Interviewer: The surface this binder covers is a patch of strands and loops on the nickel-type superoxide dismutase maturation protease from Cyanophyceae. The binder is a nanobody, numbered sequentially rather than by an antibody scheme.

Target sequence: MVLWLLRQRRRFRVVGASMLPLLEPGVEVLIDPSAYRQQRPQPGDLVVADHPRQPGLLLIKWVVYVDADGCFLQGLNAMESTDSRKFGLVPWAGLVGQVVCRLP

Starting binder: QVQLQESGGGLVQAGGSLRLSCVASGRVNSNYPFVWFRQAPGKERKFVAAIIFGSTGYAESVKGRFTISRDNAKNTVHLQMNSLKPEDTAVYYCHSRNVLTGEGYWGKGTQVTVSS

The predicted pose of the binder on its target:
């Protein structure tokens, strides 16, 4: 039996333009909240994370690189994205999950 | 169904330049990030640079010296490496994946050797 069949998935609605052209505002994605419990993200992953300075504000960004202390995250649309270029690394505890697909 | 092929490696003296290319065959579109990694003998594979659409990122050790770029018409990603140092000696791997499905692909690597 594949243990991954028991994994919980969650829906998140994209808000804002920071991930254009990949993800339009209003599109939903599925995330795997257990993706990073036993392994670190890798460059290229798409993630949902807590804003490191605004509790409760969720971000959807791509992982540019990882460091000992966390992830450097960026949006795809530089003019519309507030991300690690402004607030630095997102700590490991701030990772909510990995985006695994978009919903139609 | 995506195959990646790196080229452009070789032997170069310190201070020199090389331009690596990674050609993707198969169905690749703009939502496929391309990532360069490098691996020195006896060491773990390390991130070098990444590009998705027009967004780029670099390891601190290569910022200002390396430039990643993408030619979508030719399904090719380039890594321009300037001011090369002996510490840049490694096998350079091109990696790509679909960020929405998680399916990923690796090239076989190209050797870069920087002599002092």
């Amino acid at each position: 039996m594949v243990l991954w069949l028991l994994r919980q998935r969650r829906r998140f609605r994209v808000v804002g333009a920071s991930m254009l052209p990949l993800l339009e505002p209003g599109v939903e994605v599925l995330i795997d909240p257990s993706a990073y419990r036993q392994q670190r993200p890798q460059p290229g992953d798409l993630v949902v994370a807590d804003h490191p300075r605004q509790p409760g504000l969720l971000l959807i960004k791509w992982v540019v690189y990882v460091d000992a202390d966390g992830c450097f995250l960026q949006g795809l649309n530089a003019m519309e994205s507030t991300d690690s270029r402004k607030f630095g690394l997102v700590p490991w505890a701030g990772l909510v999950g990995q985006v695994v697909c978009r919903l139609p | 169904q995506v195959q990646l092929q790196e080229s452009g490696g070789g032997l170069v003296q310190a201070g020199g330049s090389l331009r690596l290319s990674c050609v993707a065959s198969g169905r690749v579109n703009s939502n496929y990030p391309f990532v360069w990694f490098r691996q020195a003998p006896g060491k773990e594979r390390k991130f070098v640079a990444a590009i998705i659409f027009g967004s780029t990122g670099y390891a601190e050790s290569v910022k200002g010296r390396f430039t990643i770029s993408r030619d979508n018409a030719k399904n090719t990603v380039h890594l321009q490496m300037n001011s090369l140092k002996p510490e840049d000696t490694a096998v350079y791997y091109c990696h790509s994946r679909n960020v929405l499905t998680g399916e990923g692909y690796w090239g076989k690597g190209t050797q870069v050797t920087v002599s002092s």

How do they meet?

Designer: The binder's CDR2 loop lies against target W62, Q74 and L76 and reaches P21 and L22. CDR1 touches target L22, P43 and G44, the framework covers P43, V64 and Y65, and CDR3 pairs with D45. All structures and outcomes here are predictions, and none has been measured. Each trial modifies the best design so far, which we call the reference.

Interviewer: Could G57->L, in CDR2, give the binder a tighter hold?

Designer: No, the predicted hold is much looser. Binder G57 only grazes target V64, and with leucine there is no reliable placement of the binder. There may be no room for a side chain, or the backbone may need glycine's flexibility.

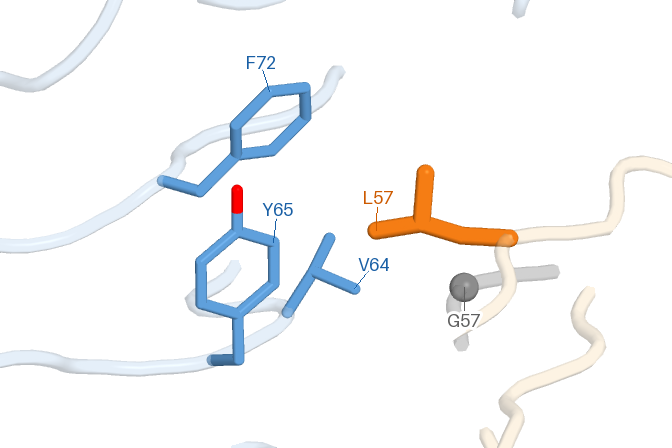
G57->L near target V64, Y65 and F72, with the old side chain gray, the new one orange and target residues blue. Here and below, any dashes link polar atoms that lie close in one sampled model; some don't hold up in repeat predictions, and the text doesn't count them.

Interviewer: Does G57->D improve binding?

Designer: No, it is predicted to make binding far worse. The light touch on target V64 again gives way to an uncertain pose. Since a charged side chain fares as badly as a greasy one, losing glycine itself seems to be the problem.

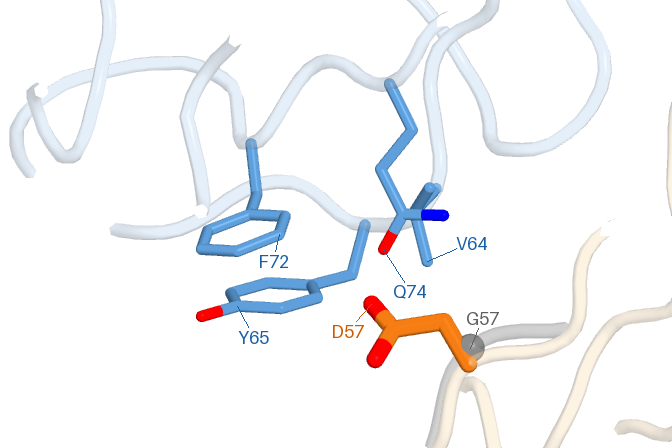
G57->D, laid onto the reference pose, near target V64, Y65, F72 and Q74.

Interviewer: After Y58->N, next door, how well does this nanobody bind?

Designer: Less well than before, by prediction. Binder Y58 merely brushes target V64 and Y65, yet the asparagine variant has no dependable pose. Such faint contacts don't explain the drop.

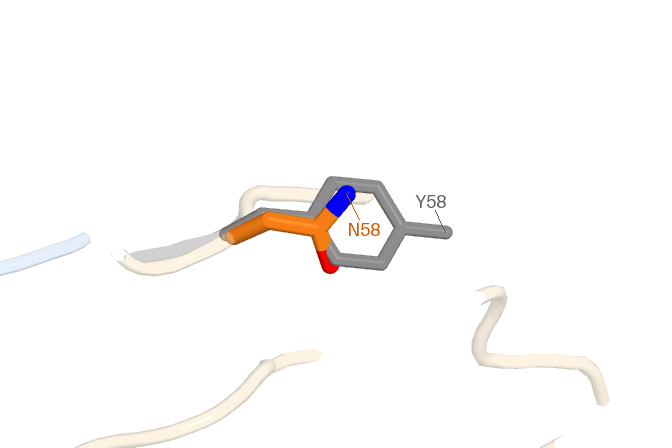
Y58->N, laid onto the reference pose, with no target residue near enough to draw.

Interviewer: Describe what F53->L does to predicted affinity.

Designer: It holds steady. In CDR2, F53 rests against target P21, L22 and L76, whereas leucine only skims L22 and L76. The ring's fuller contact apparently contributes little, but with no gain, the reference keeps phenylalanine.

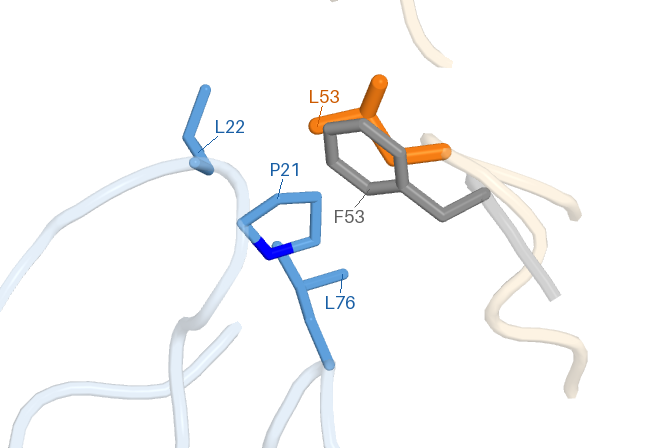
F53->L beside target P21, L22 and L76.

Interviewer: Could N31->D/A50->N tighten the hold?

Designer: No, the modelled hold is far looser. N31 in CDR1 lies against target L22, and A50 in CDR2 against W62. With both changed, the binder can't be placed with confidence. One adds a charge beside a leucine and the other adds polar bulk beside a tryptophan, and this trial can't separate them.

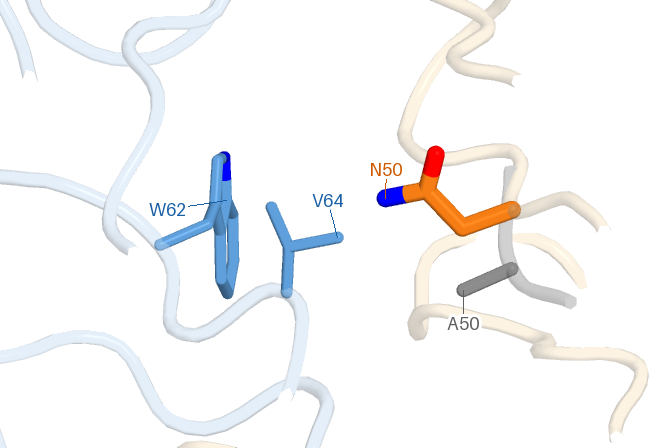
The A50->N change beside target W62 and V64.

Interviewer: Does I52->L, in CDR2, improve binding?

Designer: Yes, in the prediction it does. Both side chains nestle against target W62 and L76, so the partners don't explain the gain. Leucine branches farther from the backbone than isoleucine, which may fit this hydrophobic surface better. The L52 design becomes the reference.

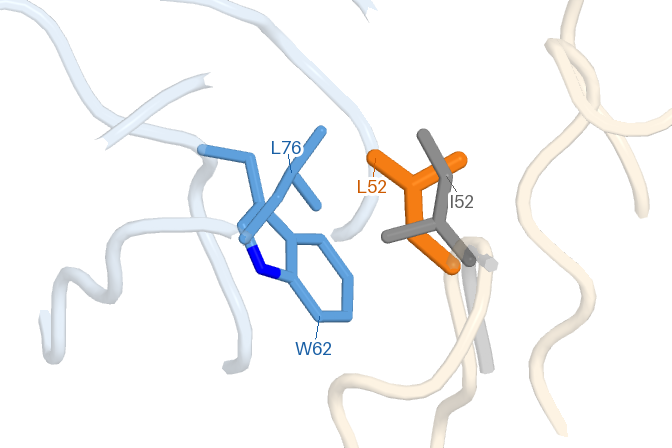
I52->L beside target W62 and L76.

Interviewer: How well does it bind after R97->I, in CDR3?

Designer: The expectation is far less well than before. Binder R97 makes a salt bridge with target D45 and a hydrogen bond to Q42. Isoleucine can make neither, and no convincing pose emerges. That suggests these polar links help anchor the binder.

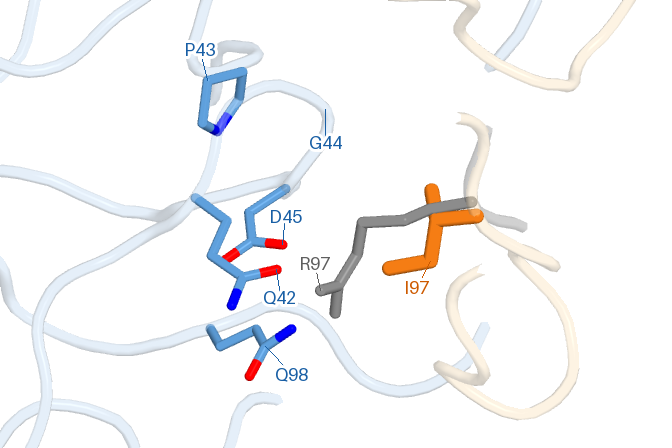
R97->I, laid onto the reference pose, near target Q42, P43, G44 and D45.

Interviewer: What happens to predicted affinity with L52->V?

Designer: It falls sharply. Binder L52 sits against target W62 and L76, while the valine variant has no trustworthy pose. Valine is hydrophobic too, but it is a carbon smaller than leucine or isoleucine and may not fill the space.

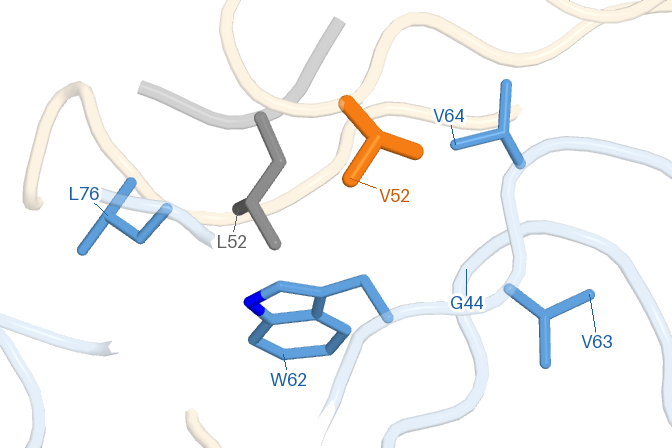
L52->V near target G44, W62, V64 and L76.

Interviewer: Could A50->S/S55->T, both in CDR2, give a tighter hold?

Designer: No, a looser one is predicted. Binder S50 keeps alanine's contact with target W62 and adds a hydrogen bond to the V64 backbone, and binder L100 picks up target R102. But S55 donates or accepts hydrogen bonds with target W62, Q74 and the G75 backbone, and T55 loses them all. It leans on W62 and Q74 and bonds to the L76 backbone instead. The lost network may outweigh the additions, though neither change is isolated.

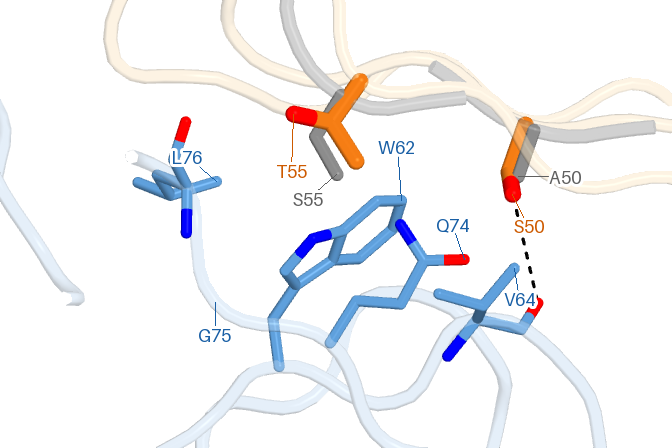
A50->S/S55->T among target W62, V64, Q74, G75 and L76.

Interviewer: Does R97->H improve binding?

Designer: No, computed binding gets much worse. Histidine touches target Q42 and G44 and hydrogen-bonds to D45, but arginine's salt bridge and its bond to Q42 are gone, and the binder shifts. Histidine is shorter and mostly uncharged at neutral pH, so polarity alone seems insufficient here.

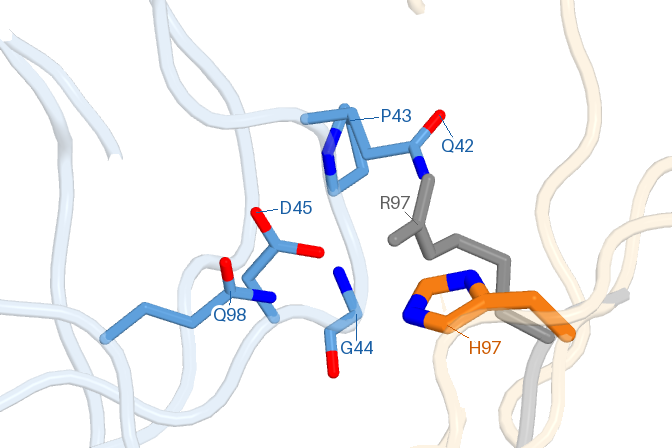
R97->H near target Q42, P43, G44 and D45.

Interviewer: And after R97->K, how well does it bind?

Designer: About as well as before, according to the prediction. Lysine preserves both the salt bridge to target D45 and the hydrogen bond to Q42. What matters appears to be a positive charge on a long side chain. The reference keeps arginine.

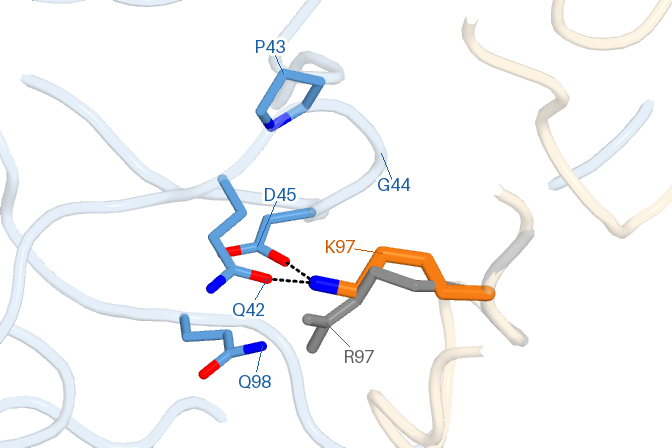
R97->K near target Q42, P43, G44 and D45.

Interviewer: Describe the effect of L52->G/S55->T on predicted affinity.

Designer: It drops steeply, and the pose becomes uncertain. Glycine removes the binder side chain that covers target W62 and L76, while threonine may disturb serine's hydrogen bonds to W62, Q74 and G75. The valine result suggests that shrinking position 52 could be enough, but both changes may contribute.

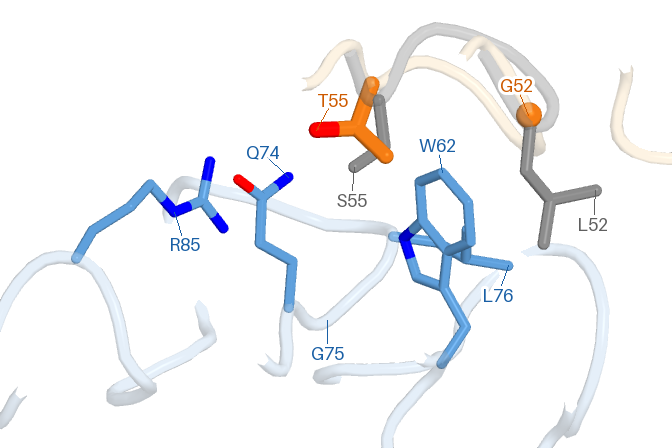
L52->G/S55->T, laid onto the reference pose, near target W62, Q74, G75 and L76.

Interviewer: Could N31->D alone tighten the hold?

Designer: No, the predicted hold stays similar. Aspartate lies against target L22 just as asparagine does, although binder F47 loses its contact with target P43. This casts suspicion on A50->N in the earlier pair, with the caveat that the reference has since acquired L52. N31 stays.

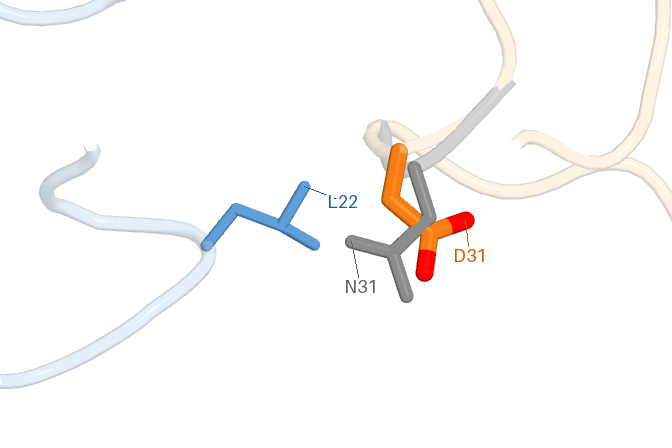
N31->D beside target L22.

Interviewer: Does L100->F, in CDR3, improve binding?

Designer: Yes, modelled binding improves. The binder's leucine hardly reaches target L46, V99, V100 and C101. Phenylalanine settles against all of them, and against target L22 and R102 too. The larger ring seems to cover a mostly hydrophobic patch that leucine leaves underused. F100 joins L52 in the reference.

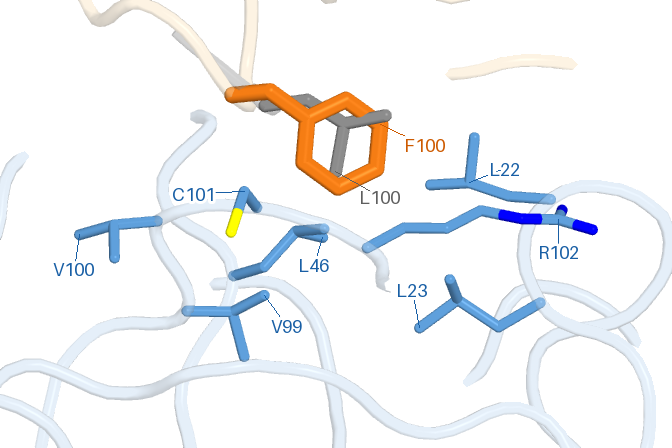
L100->F among target L22, L23, L46, V99, V100, C101 and R102.

Interviewer: After G57->R, how well does the binder do?

Designer: Its predicted binding is far weaker than before. G57 now sits lightly against target V64 and Q74, and arginine leaves no credible pose. Hydrophobic, acidic and basic replacements all fare badly, which points to a need for glycine's small size or backbone freedom.

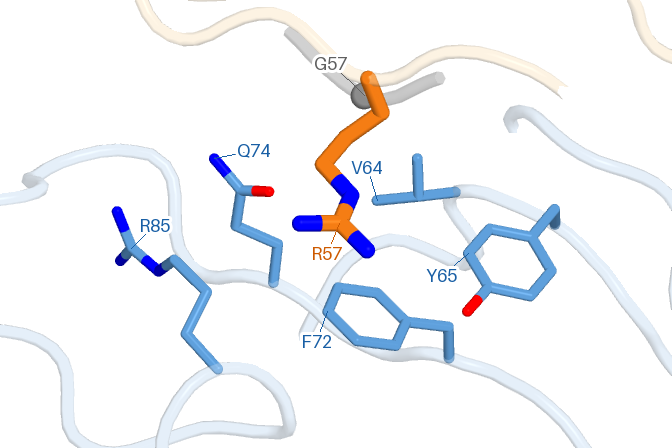
G57->R near target V64, Y65, F72, Q74 and R85.

Interviewer: What does P33->V/R97->K do to predicted affinity?

Designer: It rises greatly. In CDR1, V33 keeps proline's contact with target G44 and also reaches W62. K97 retains the D45 salt bridge and trades arginine's contact with Q42 for contact with G44 and a hydrogen bond to the P43 backbone. Binder F100 also gains target L23.

Lysine alone was neutral on an earlier reference, so valine may be the larger contributor. But valine is never tested alone, and the two could work together. Both enter the reference.

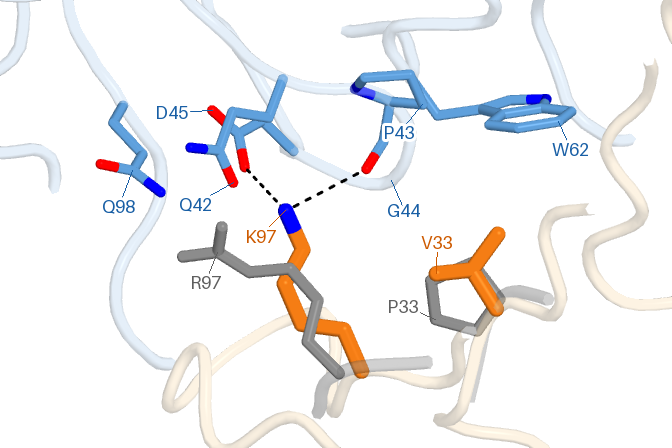
P33->V/R97->K near target Q42, P43, G44, D45 and W62.

Interviewer: Could K97->I give a tighter hold?

Designer: No, a much looser hold is expected. Binder I97 just grazes target P43, giving up lysine's D45 salt bridge, P43 backbone bond and G44 contact. Even with the improvements elsewhere, the interface seems to depend on that charge.

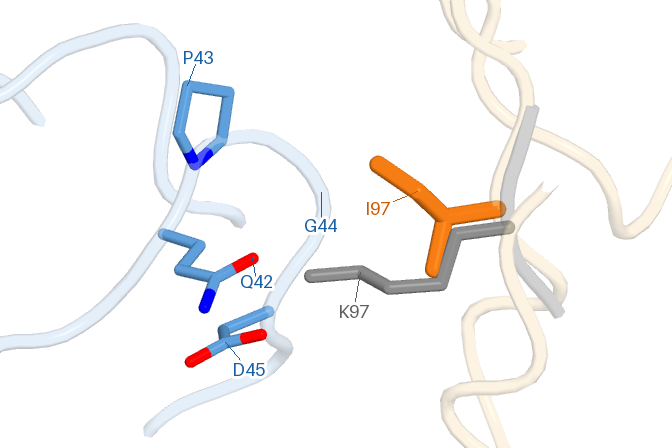
K97->I near target Q42, P43, G44 and D45.

Interviewer: Does A50->F/V99->I improve binding?

Designer: No, predicted binding is far worse, with no reliable pose. Binder A50 fits against target W62, and binder V99, in CDR3, against target L46. Both changes add bulk at existing contacts, so crowding is plausible. Alanine to phenylalanine is the bigger jump, but the pair doesn't show which is responsible.

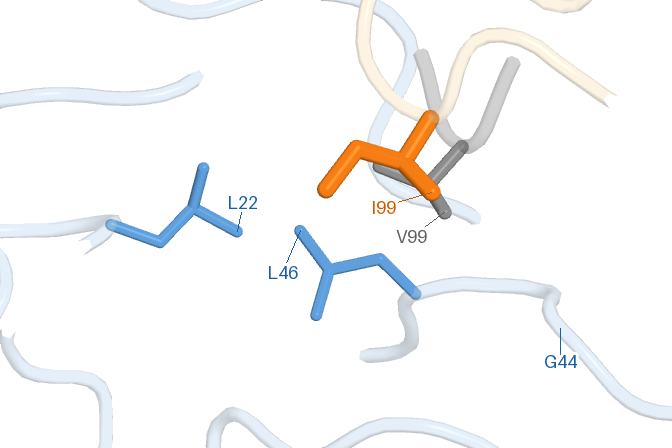
The binder's V99->I change near target L22, G44 and L46.

Interviewer: Which design comes out best overall?

Designer: The one carrying P33->V/I52->L/R97->K/L100->F. It is predicted to bind far better than the starting nanobody, and its interface is modelled with confidence.

Final binder: QVQLQESGGGLVQAGGSLRLSCVASGRVNSNYVFVWFRQAPGKERKFVAAILFGSTGYAESVKGRFTISRDNAKNTVHLQMNSLKPEDTAVYYCHSKNVFTGEGYWGKGTQVTVSS

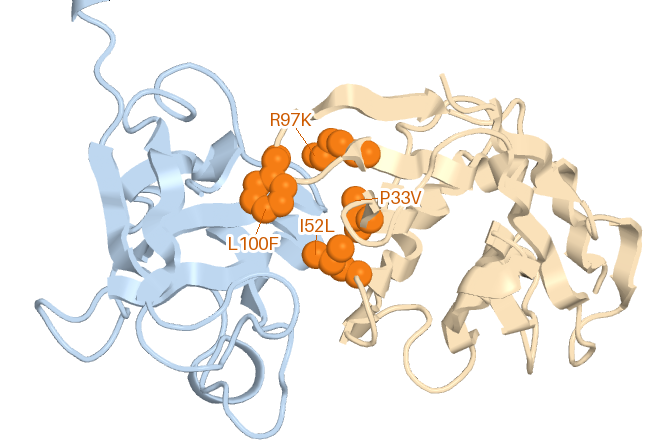
The final complex, with the target pale blue, the binder pale orange and the side chains that differ from the start as orange spheres.

Interviewer: So what does this target want from a binder?

Designer: The predictions favor a positive charge flanked by well-fitted hydrophobic contacts. Binder position 97 should be lysine or arginine, to pair with target D45. Position 52 does best with leucine against target W62 and L76, and position 100 with phenylalanine over the patch around target L22, L46 and V99 to C101. Valine at binder position 33, together with K97, is favored against target G44 and W62.

They also favor keeping the binder's small residues: G57, S55 with its hydrogen bonds to target W62, Q74 and G75, and A50 against W62, though the evidence for the last two comes only from paired changes. Binder Y58 is worth keeping despite its faint contacts, while position 31 accepts aspartate and 53 accepts leucine. The things to avoid are losing the charge at 97, shrinking 52, adding a side chain at 57 and, less certainly, enlarging 50.